# Shaping a minibinder against SAMN02910297_01267

The surface that the binder covered on the target, protein SAMN02910297_01267, had a charged side and a more hydrophobic one. On the first, a helix ran into a loop bearing arginine and proline side chains. On the second, a group of strands offered nonpolar side chains and a backbone edge available for hydrogen bonding.

Target sequence: MLNEDDGKYLLSIAKDAIETYLKENRIIDTPSDSPNHLKEELGVFVTLNKYNDLRGCIGYPEPTYPLIDAVISSAISAATRDPRFPEVDERELDSLDYEITVLSKPELIEVEKPIDYLDNIVIGEDGLIVERGFYRGLLLPQVAPEHNMDKEEFLSHTCLKAGLRQDAWLDEDIKVYKFQGQIFK

Starting minibinder, 65 residues: RKYKLNLENFELLKEFDHGDKHIYILRDRDGEYIAAAVNEKGESIAFIADAKDEEEAIELAKFLF

All structures and outcomes here were computed by structure prediction, and none was measured in a laboratory.

In the starting model, binder Asp28, Asp30 and Glu32 formed salt bridges with target Arg81, while binder Phe10, Leu26 and Ile34 gathered around target Pro83. The binder's fourth strand paired with the target backbone at Gly59, and its helix lay against target Pro61 and Leu138. Each mutant was made from the running best, initially this starting design, and compared with it.

## Around the target's Arg81 and Pro83

The model suggested that N6L severely hindered recognition of the target. Binder Asn6 had shared a backbone hydrogen bond with target Pro83, which leucine could in principle also make. The mutant could not be placed reliably on the target, so its contacts offered no explanation, although asparagine may have supported a loop shape that leucine adopts less readily.

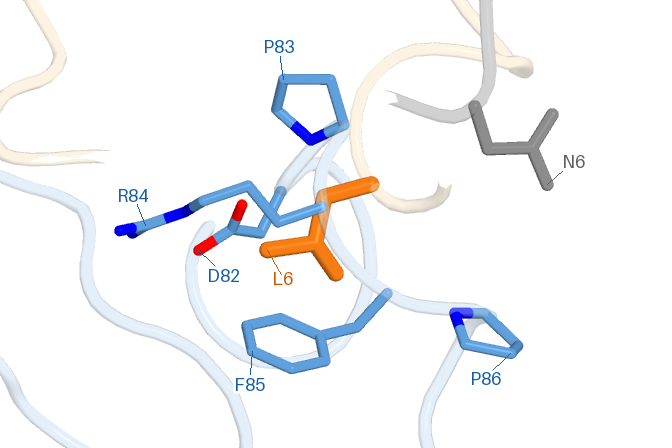
N6L is overlaid on the earlier pose beside target Asp82 to Pro86, with the old side chain gray, the new one orange and target residues blue. Only one of the repeated predictions is pictured each time, with dashes for its possible hydrogen bonds; the text counts only contacts that most of the models share.

For E32Q, the computation gave much tighter binding. Binder Glu32 had been salt-bridged to target Arg81, whereas Gln32 hydrogen-bonded to target Ser77. Two binder aspartates already served that arginine, so replacing a third acid with an amide may have relieved crowding of negative charge while keeping a polar contact. This mutant became the running best.

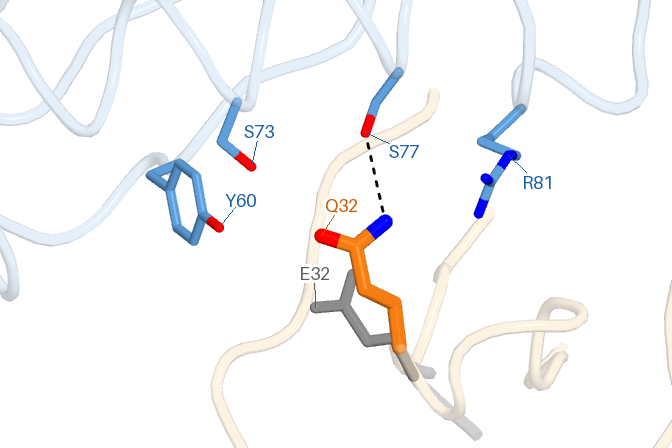
E32Q is shown with target Tyr60, Ser73, Ser77 and Arg81.

Following A46K, predicted binding was reduced. Binder Ala46, on the fourth strand, had lain just within reach of target Phe45, Cys57, Ile58, Asp82 and Arg84. Lysine kept only a glancing contact with Arg84. A long, positive side chain probably fitted poorly in this confined place beside an arginine, and alanine was retained.

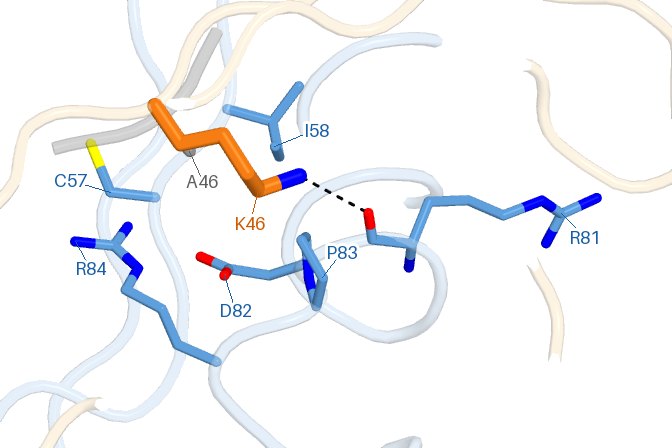
A46K is shown among target Cys57, Ile58 and Arg81 to Arg84.

Judged by the prediction, F10H+H22R was a large loss for binding. Binder Phe10 had rested against target Arg81 and Pro83. Histidine kept the proline contact and hydrogen-bonded to the arginine's backbone, but the binder shifted and its Gln32 lost the bond to target Ser77. Binder position 22, on the second strand, made no lasting target contact before or after. Neither mutation could be blamed alone, and both were dropped.

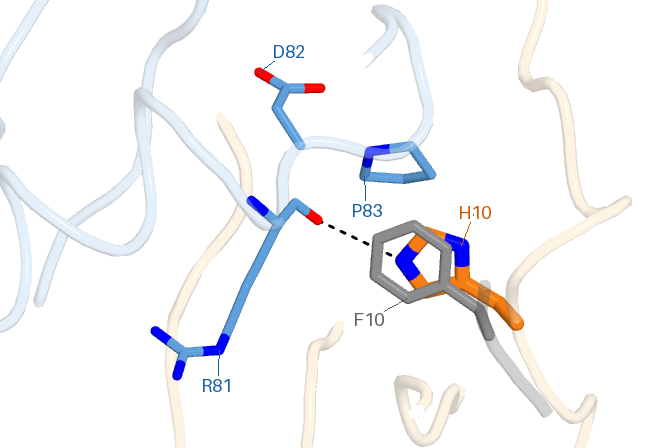
F10H is shown beside target Arg81, Asp82 and Pro83.

## The binder's helix and loops

L64Y was best described as neutral for predicted binding. In the binder's helix, Leu64 had touched target Pro61. Tyrosine also reached target Leu138 and Glu62, hydrogen-bonding to the latter. The wider contact brought no evident benefit, and the running best stood.

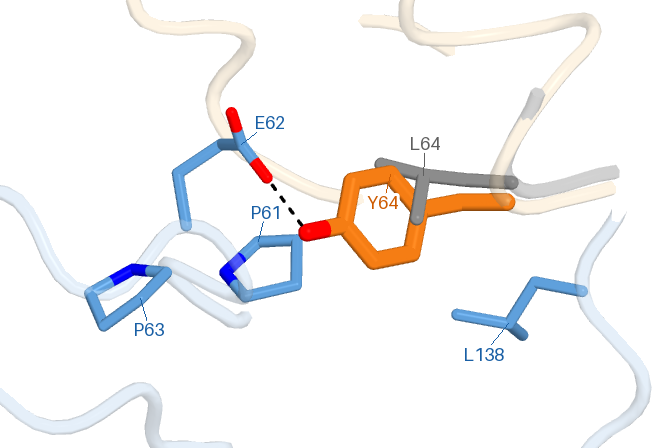
L64Y is shown with target Pro61, Glu62, Pro63 and Leu138.

Carrying D30E, the modelled complex appeared less stable than the running best. The salt bridge from binder Asp30 to target Arg81 gave way to a marginal contact, and neighboring binder Arg29 lost its bridge to target Glu87. Since the charge was unchanged, the extra methylene group probably misplaced the carboxylate in this loop. Aspartate stayed.

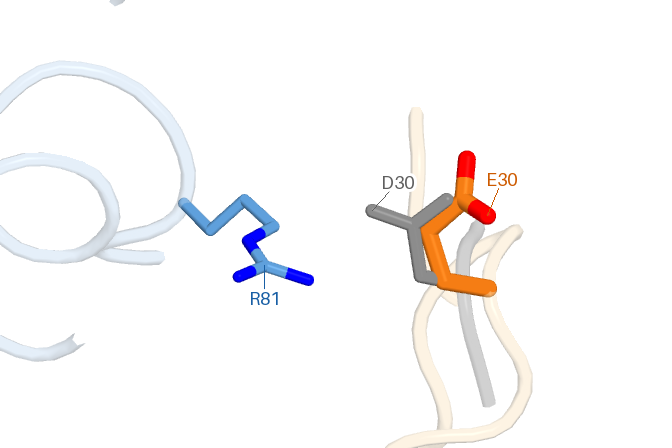
D30E is shown beside target Arg81.

According to the model, F10D greatly hindered recognition, and it was discarded. Where the binder's phenyl ring had covered target Arg81 and Pro83, aspartate only grazed the proline. A nearby arginine was apparently no reason to trade a broad packing surface for a short acid.

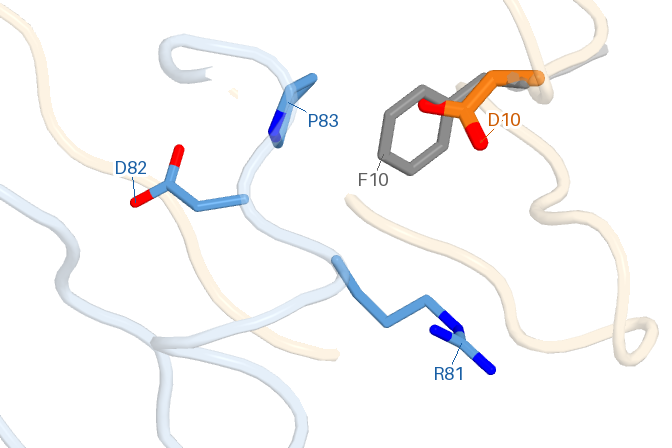
F10D is shown with target Arg81, Asp82 and Pro83.

The computed result for R29K+I45M was essentially unaltered binding. Binder Lys29 still lay against target Arg81 but lacked the arginine's salt bridge to target Glu87. On the binder's fourth strand, Met45 merely brushed target Arg84, as isoleucine had. The lost bridge seemed dispensable, and neither mutation was kept.

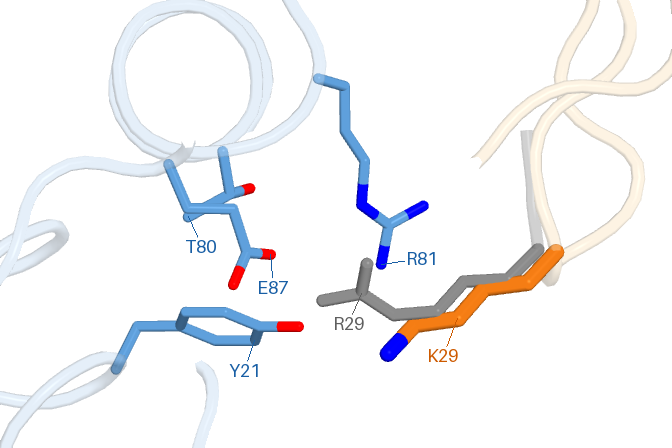
R29K is shown among target Tyr21, Thr80, Arg81 and Glu87.

## From the target's Glu62 to Arg84

Following I45M+L60K+L64Y, predicted binding was enhanced. Binder Met45 now reached target Leu140. In the binder's helix, Lys60 formed a salt bridge with target Glu62, which leucine had scarcely contacted, and Tyr64 spread over target Pro61, Glu62 and Leu138. Two of these mutations had appeared in neutral mutants, but L60K was never tested alone, so the gain could have come from it or from the combination. All three entered the running best.

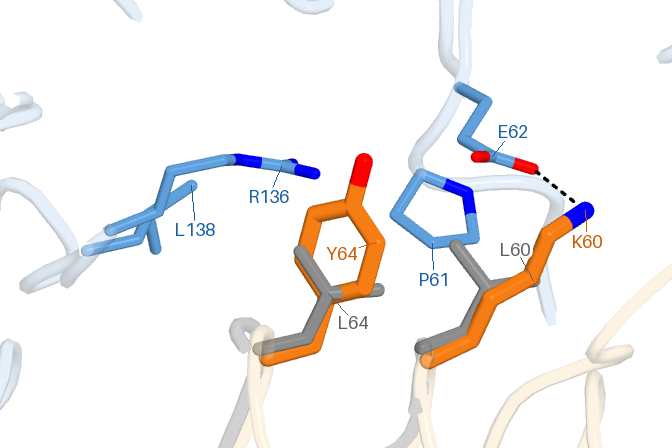
L64Y and L60K are shown with target Pro61, Glu62, Arg136 and Leu138.

By the model's account, M45E made little difference to binding. Binder Glu45 gave up the methionine's contact with target Leu140 and formed no salt bridge with nearby target Arg84. That contact therefore seemed to contribute little, although Met45 remained in the running best.

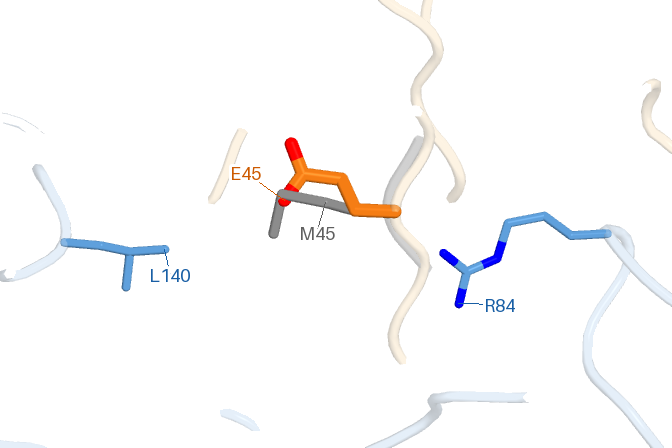
M45E is shown with target Arg84 and Leu140.

F10H+R29K could be called neutral for predicted binding and was not adopted. Binder Lys29 again lacked the bridge to target Glu87. Binder His10 hydrogen-bonded to the backbone of target Arg81 and this time lay against both Arg81 and Pro83. Histidine could thus stand in for phenylalanine here, suggesting that the earlier loss involved H22R or the different background.

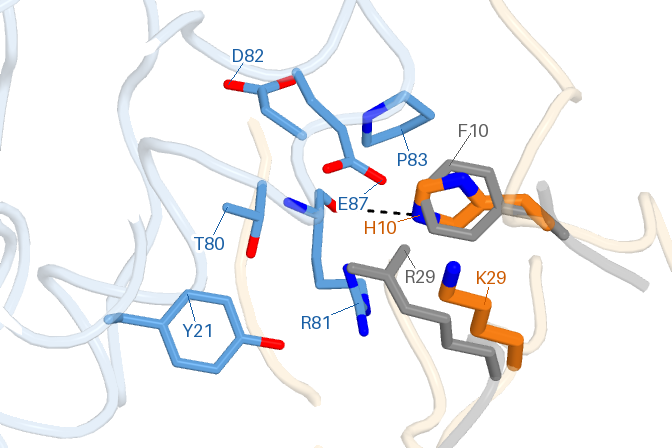
F10H and R29K are shown with target Tyr21, Thr80 to Pro83, and Glu87.

With Y3L+K60M, the predicted complex appeared more stable than the running best. Binder Tyr3, in the N-terminal loop, no longer had a steady target contact, whereas Leu3 settled against target Arg84. Binder Met60 kept contact with target Glu62 without the salt bridge. Both new residues may have suited the aliphatic stems of these charged side chains, though their contributions were not separated. Both were carried forward.

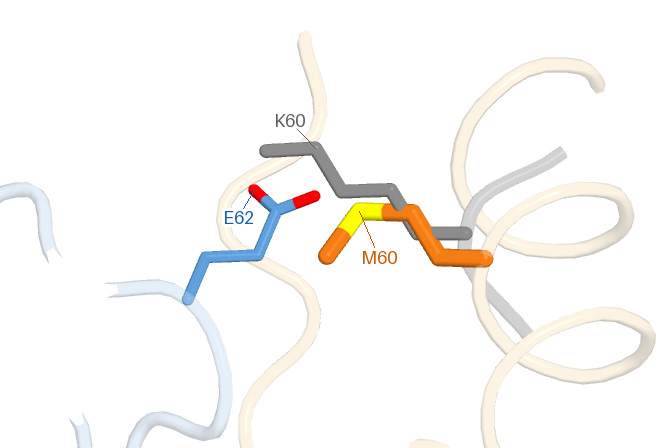
K60M is shown beside target Glu62.

## The binder's C terminus and fourth strand

The model indicated that H18Q+L26Y+F65W strongly hindered recognition. Binder position 18 stayed at the fringe of target Lys161, and binder Tyr26 met target Pro83 as leucine had. At the binder's terminus, Trp65 exchanged a faint contact with target Lys161 for packing against target Phe45 and Leu140. These contacts did not explain the loss, and the mutant was set aside.

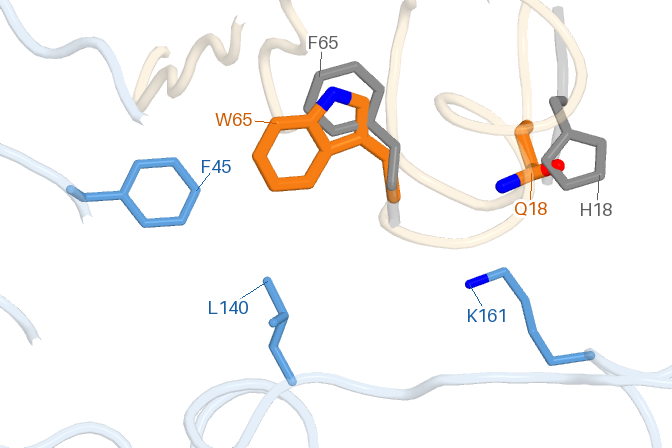
F65W and H18Q are shown with target Phe45, Leu140 and Lys161.

For M45I+F65I, computed binding was about the same, and the running best stood. Binder Ile45 touched target Leu140 more lightly than methionine had, while binder Ile65, like phenylalanine, hardly reached target Lys161. Both side chains appeared peripheral.

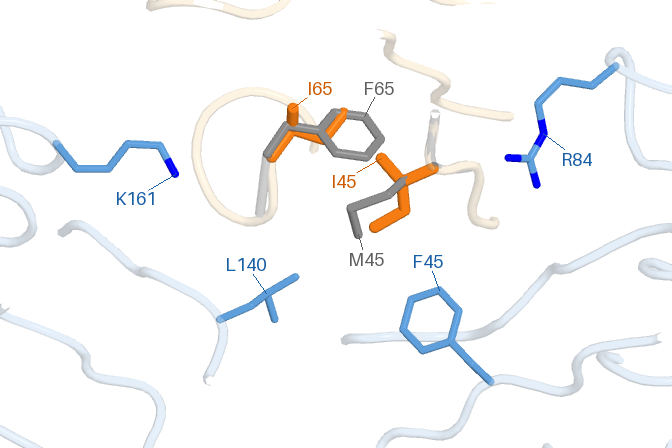
M45I and F65I are shown with target Phe45, Arg84, Leu140 and Lys161.

After L3W+F63D, predicted binding was sharply reduced. Binder Trp3 preserved the contact with target Arg84. In the binder's helix, however, Phe63 had nestled against target Ile129, Arg136, Gly137 and Leu138, and aspartate kept only a backbone hydrogen bond to target Lys161. Losing the ring from this largely nonpolar patch was the likelier cause, though it was not isolated. Neither mutation was retained.

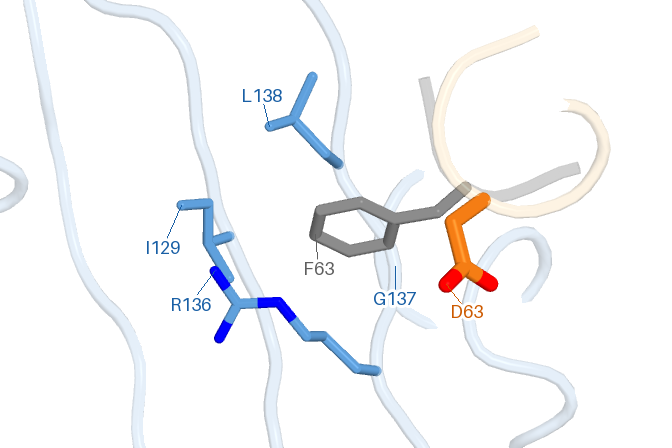
F63D is shown with target Ile129, Arg136, Gly137 and Leu138.

As modelled, F10I+H18D+A46Y was a heavy loss for binding and was rejected. Binder Ile10 held target Pro83 but lost target Arg81 and Asp82, and binder Asp18 lost a faint contact with target Lys161. Binder Tyr46 pressed against target Pro83 and Arg84, while binder Ile34 and Leu3 lost their contacts with those residues. The larger side chain may have displaced its neighbors, but the missing ring at position 10 could also have mattered.

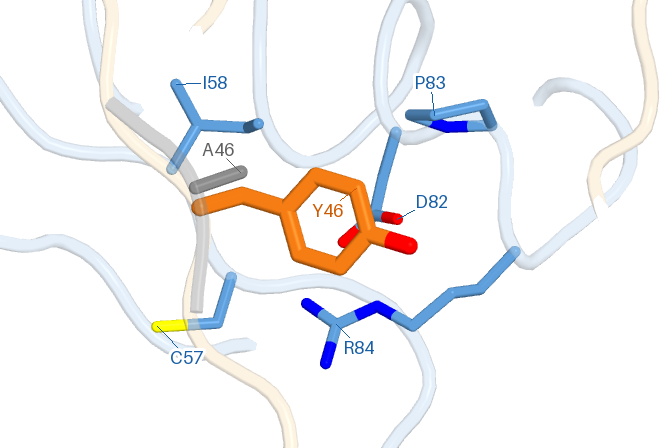
A46Y is shown among target Cys57, Ile58 and Asp82 to Arg84.

A46W+F65R had to be counted a major setback for predicted binding, and it too was dropped. Binder Arg65 gained hydrogen bonds with target Lys161, which phenylalanine had only skimmed. Binder Trp46 lay against target Pro83 and Arg84, and that arginine lost both its contact with binder Leu3 and its bond to the backbone of binder Ser44. Crowding at position 46 would fit the lysine, tyrosine and tryptophan results, although only lysine was tested alone.

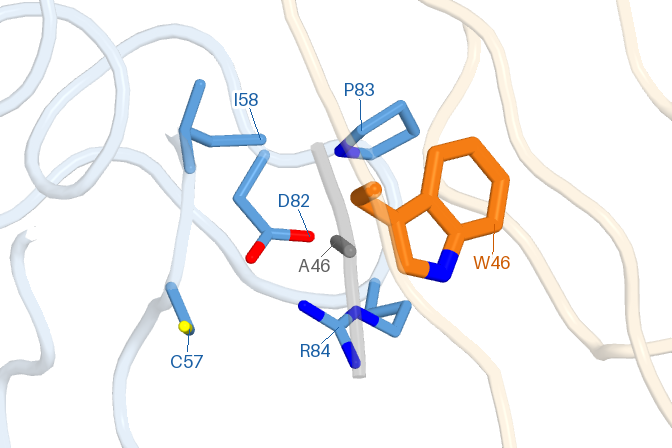
A46W is shown among target Cys57, Ile58 and Asp82 to Arg84.

## The interface as a whole

The best design overall carried Y3L+E32Q+I45M+L60M+L64Y. It was predicted to bind far better than the start, and its interface was modelled with confidence.

Final sequence: RKLKLNLENFELLKEFDHGDKHIYILRDRDGQYIAAAVNEKGESMAFIADAKDEEEAIEMAKFYF

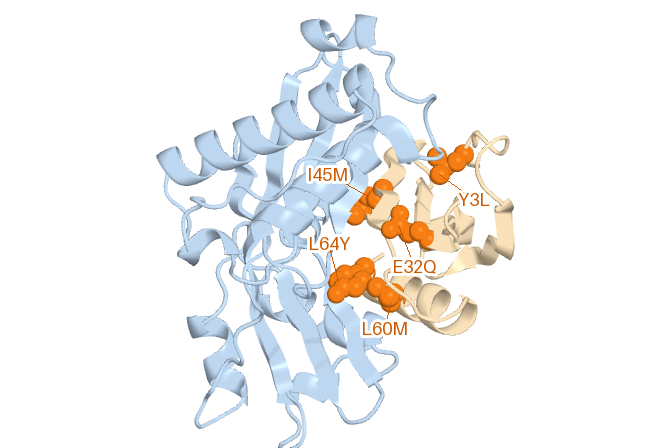
The final complex is shown with the target pale blue, the binder pale orange and the side chains that differ from the start as orange spheres.

On the target's charged side, the predictions favored binder Asp28 and Asp30 against Arg81, with a neutral amide at position 32. They also favored Asn6 and a flat ring at binder position 10, which joined Leu26 and Ile34 around target Pro83. In the middle, binder Phe47 and Ile48 lay along the target's strands, though neither was varied, and alanine was the preferred residue at position 46. On the hydrophobic side, the predictions favored keeping binder Phe63. Leu3, Met60 and Tyr64 entered the binder only in favorable combinations, while positions 29 and 45 tolerated change.

The changes to avoid in the binder, by these predictions, were leucine at position 6, a longer acid at 30, bulk at 46, and aspartate in place of the ring at 10 or, most likely, at 63.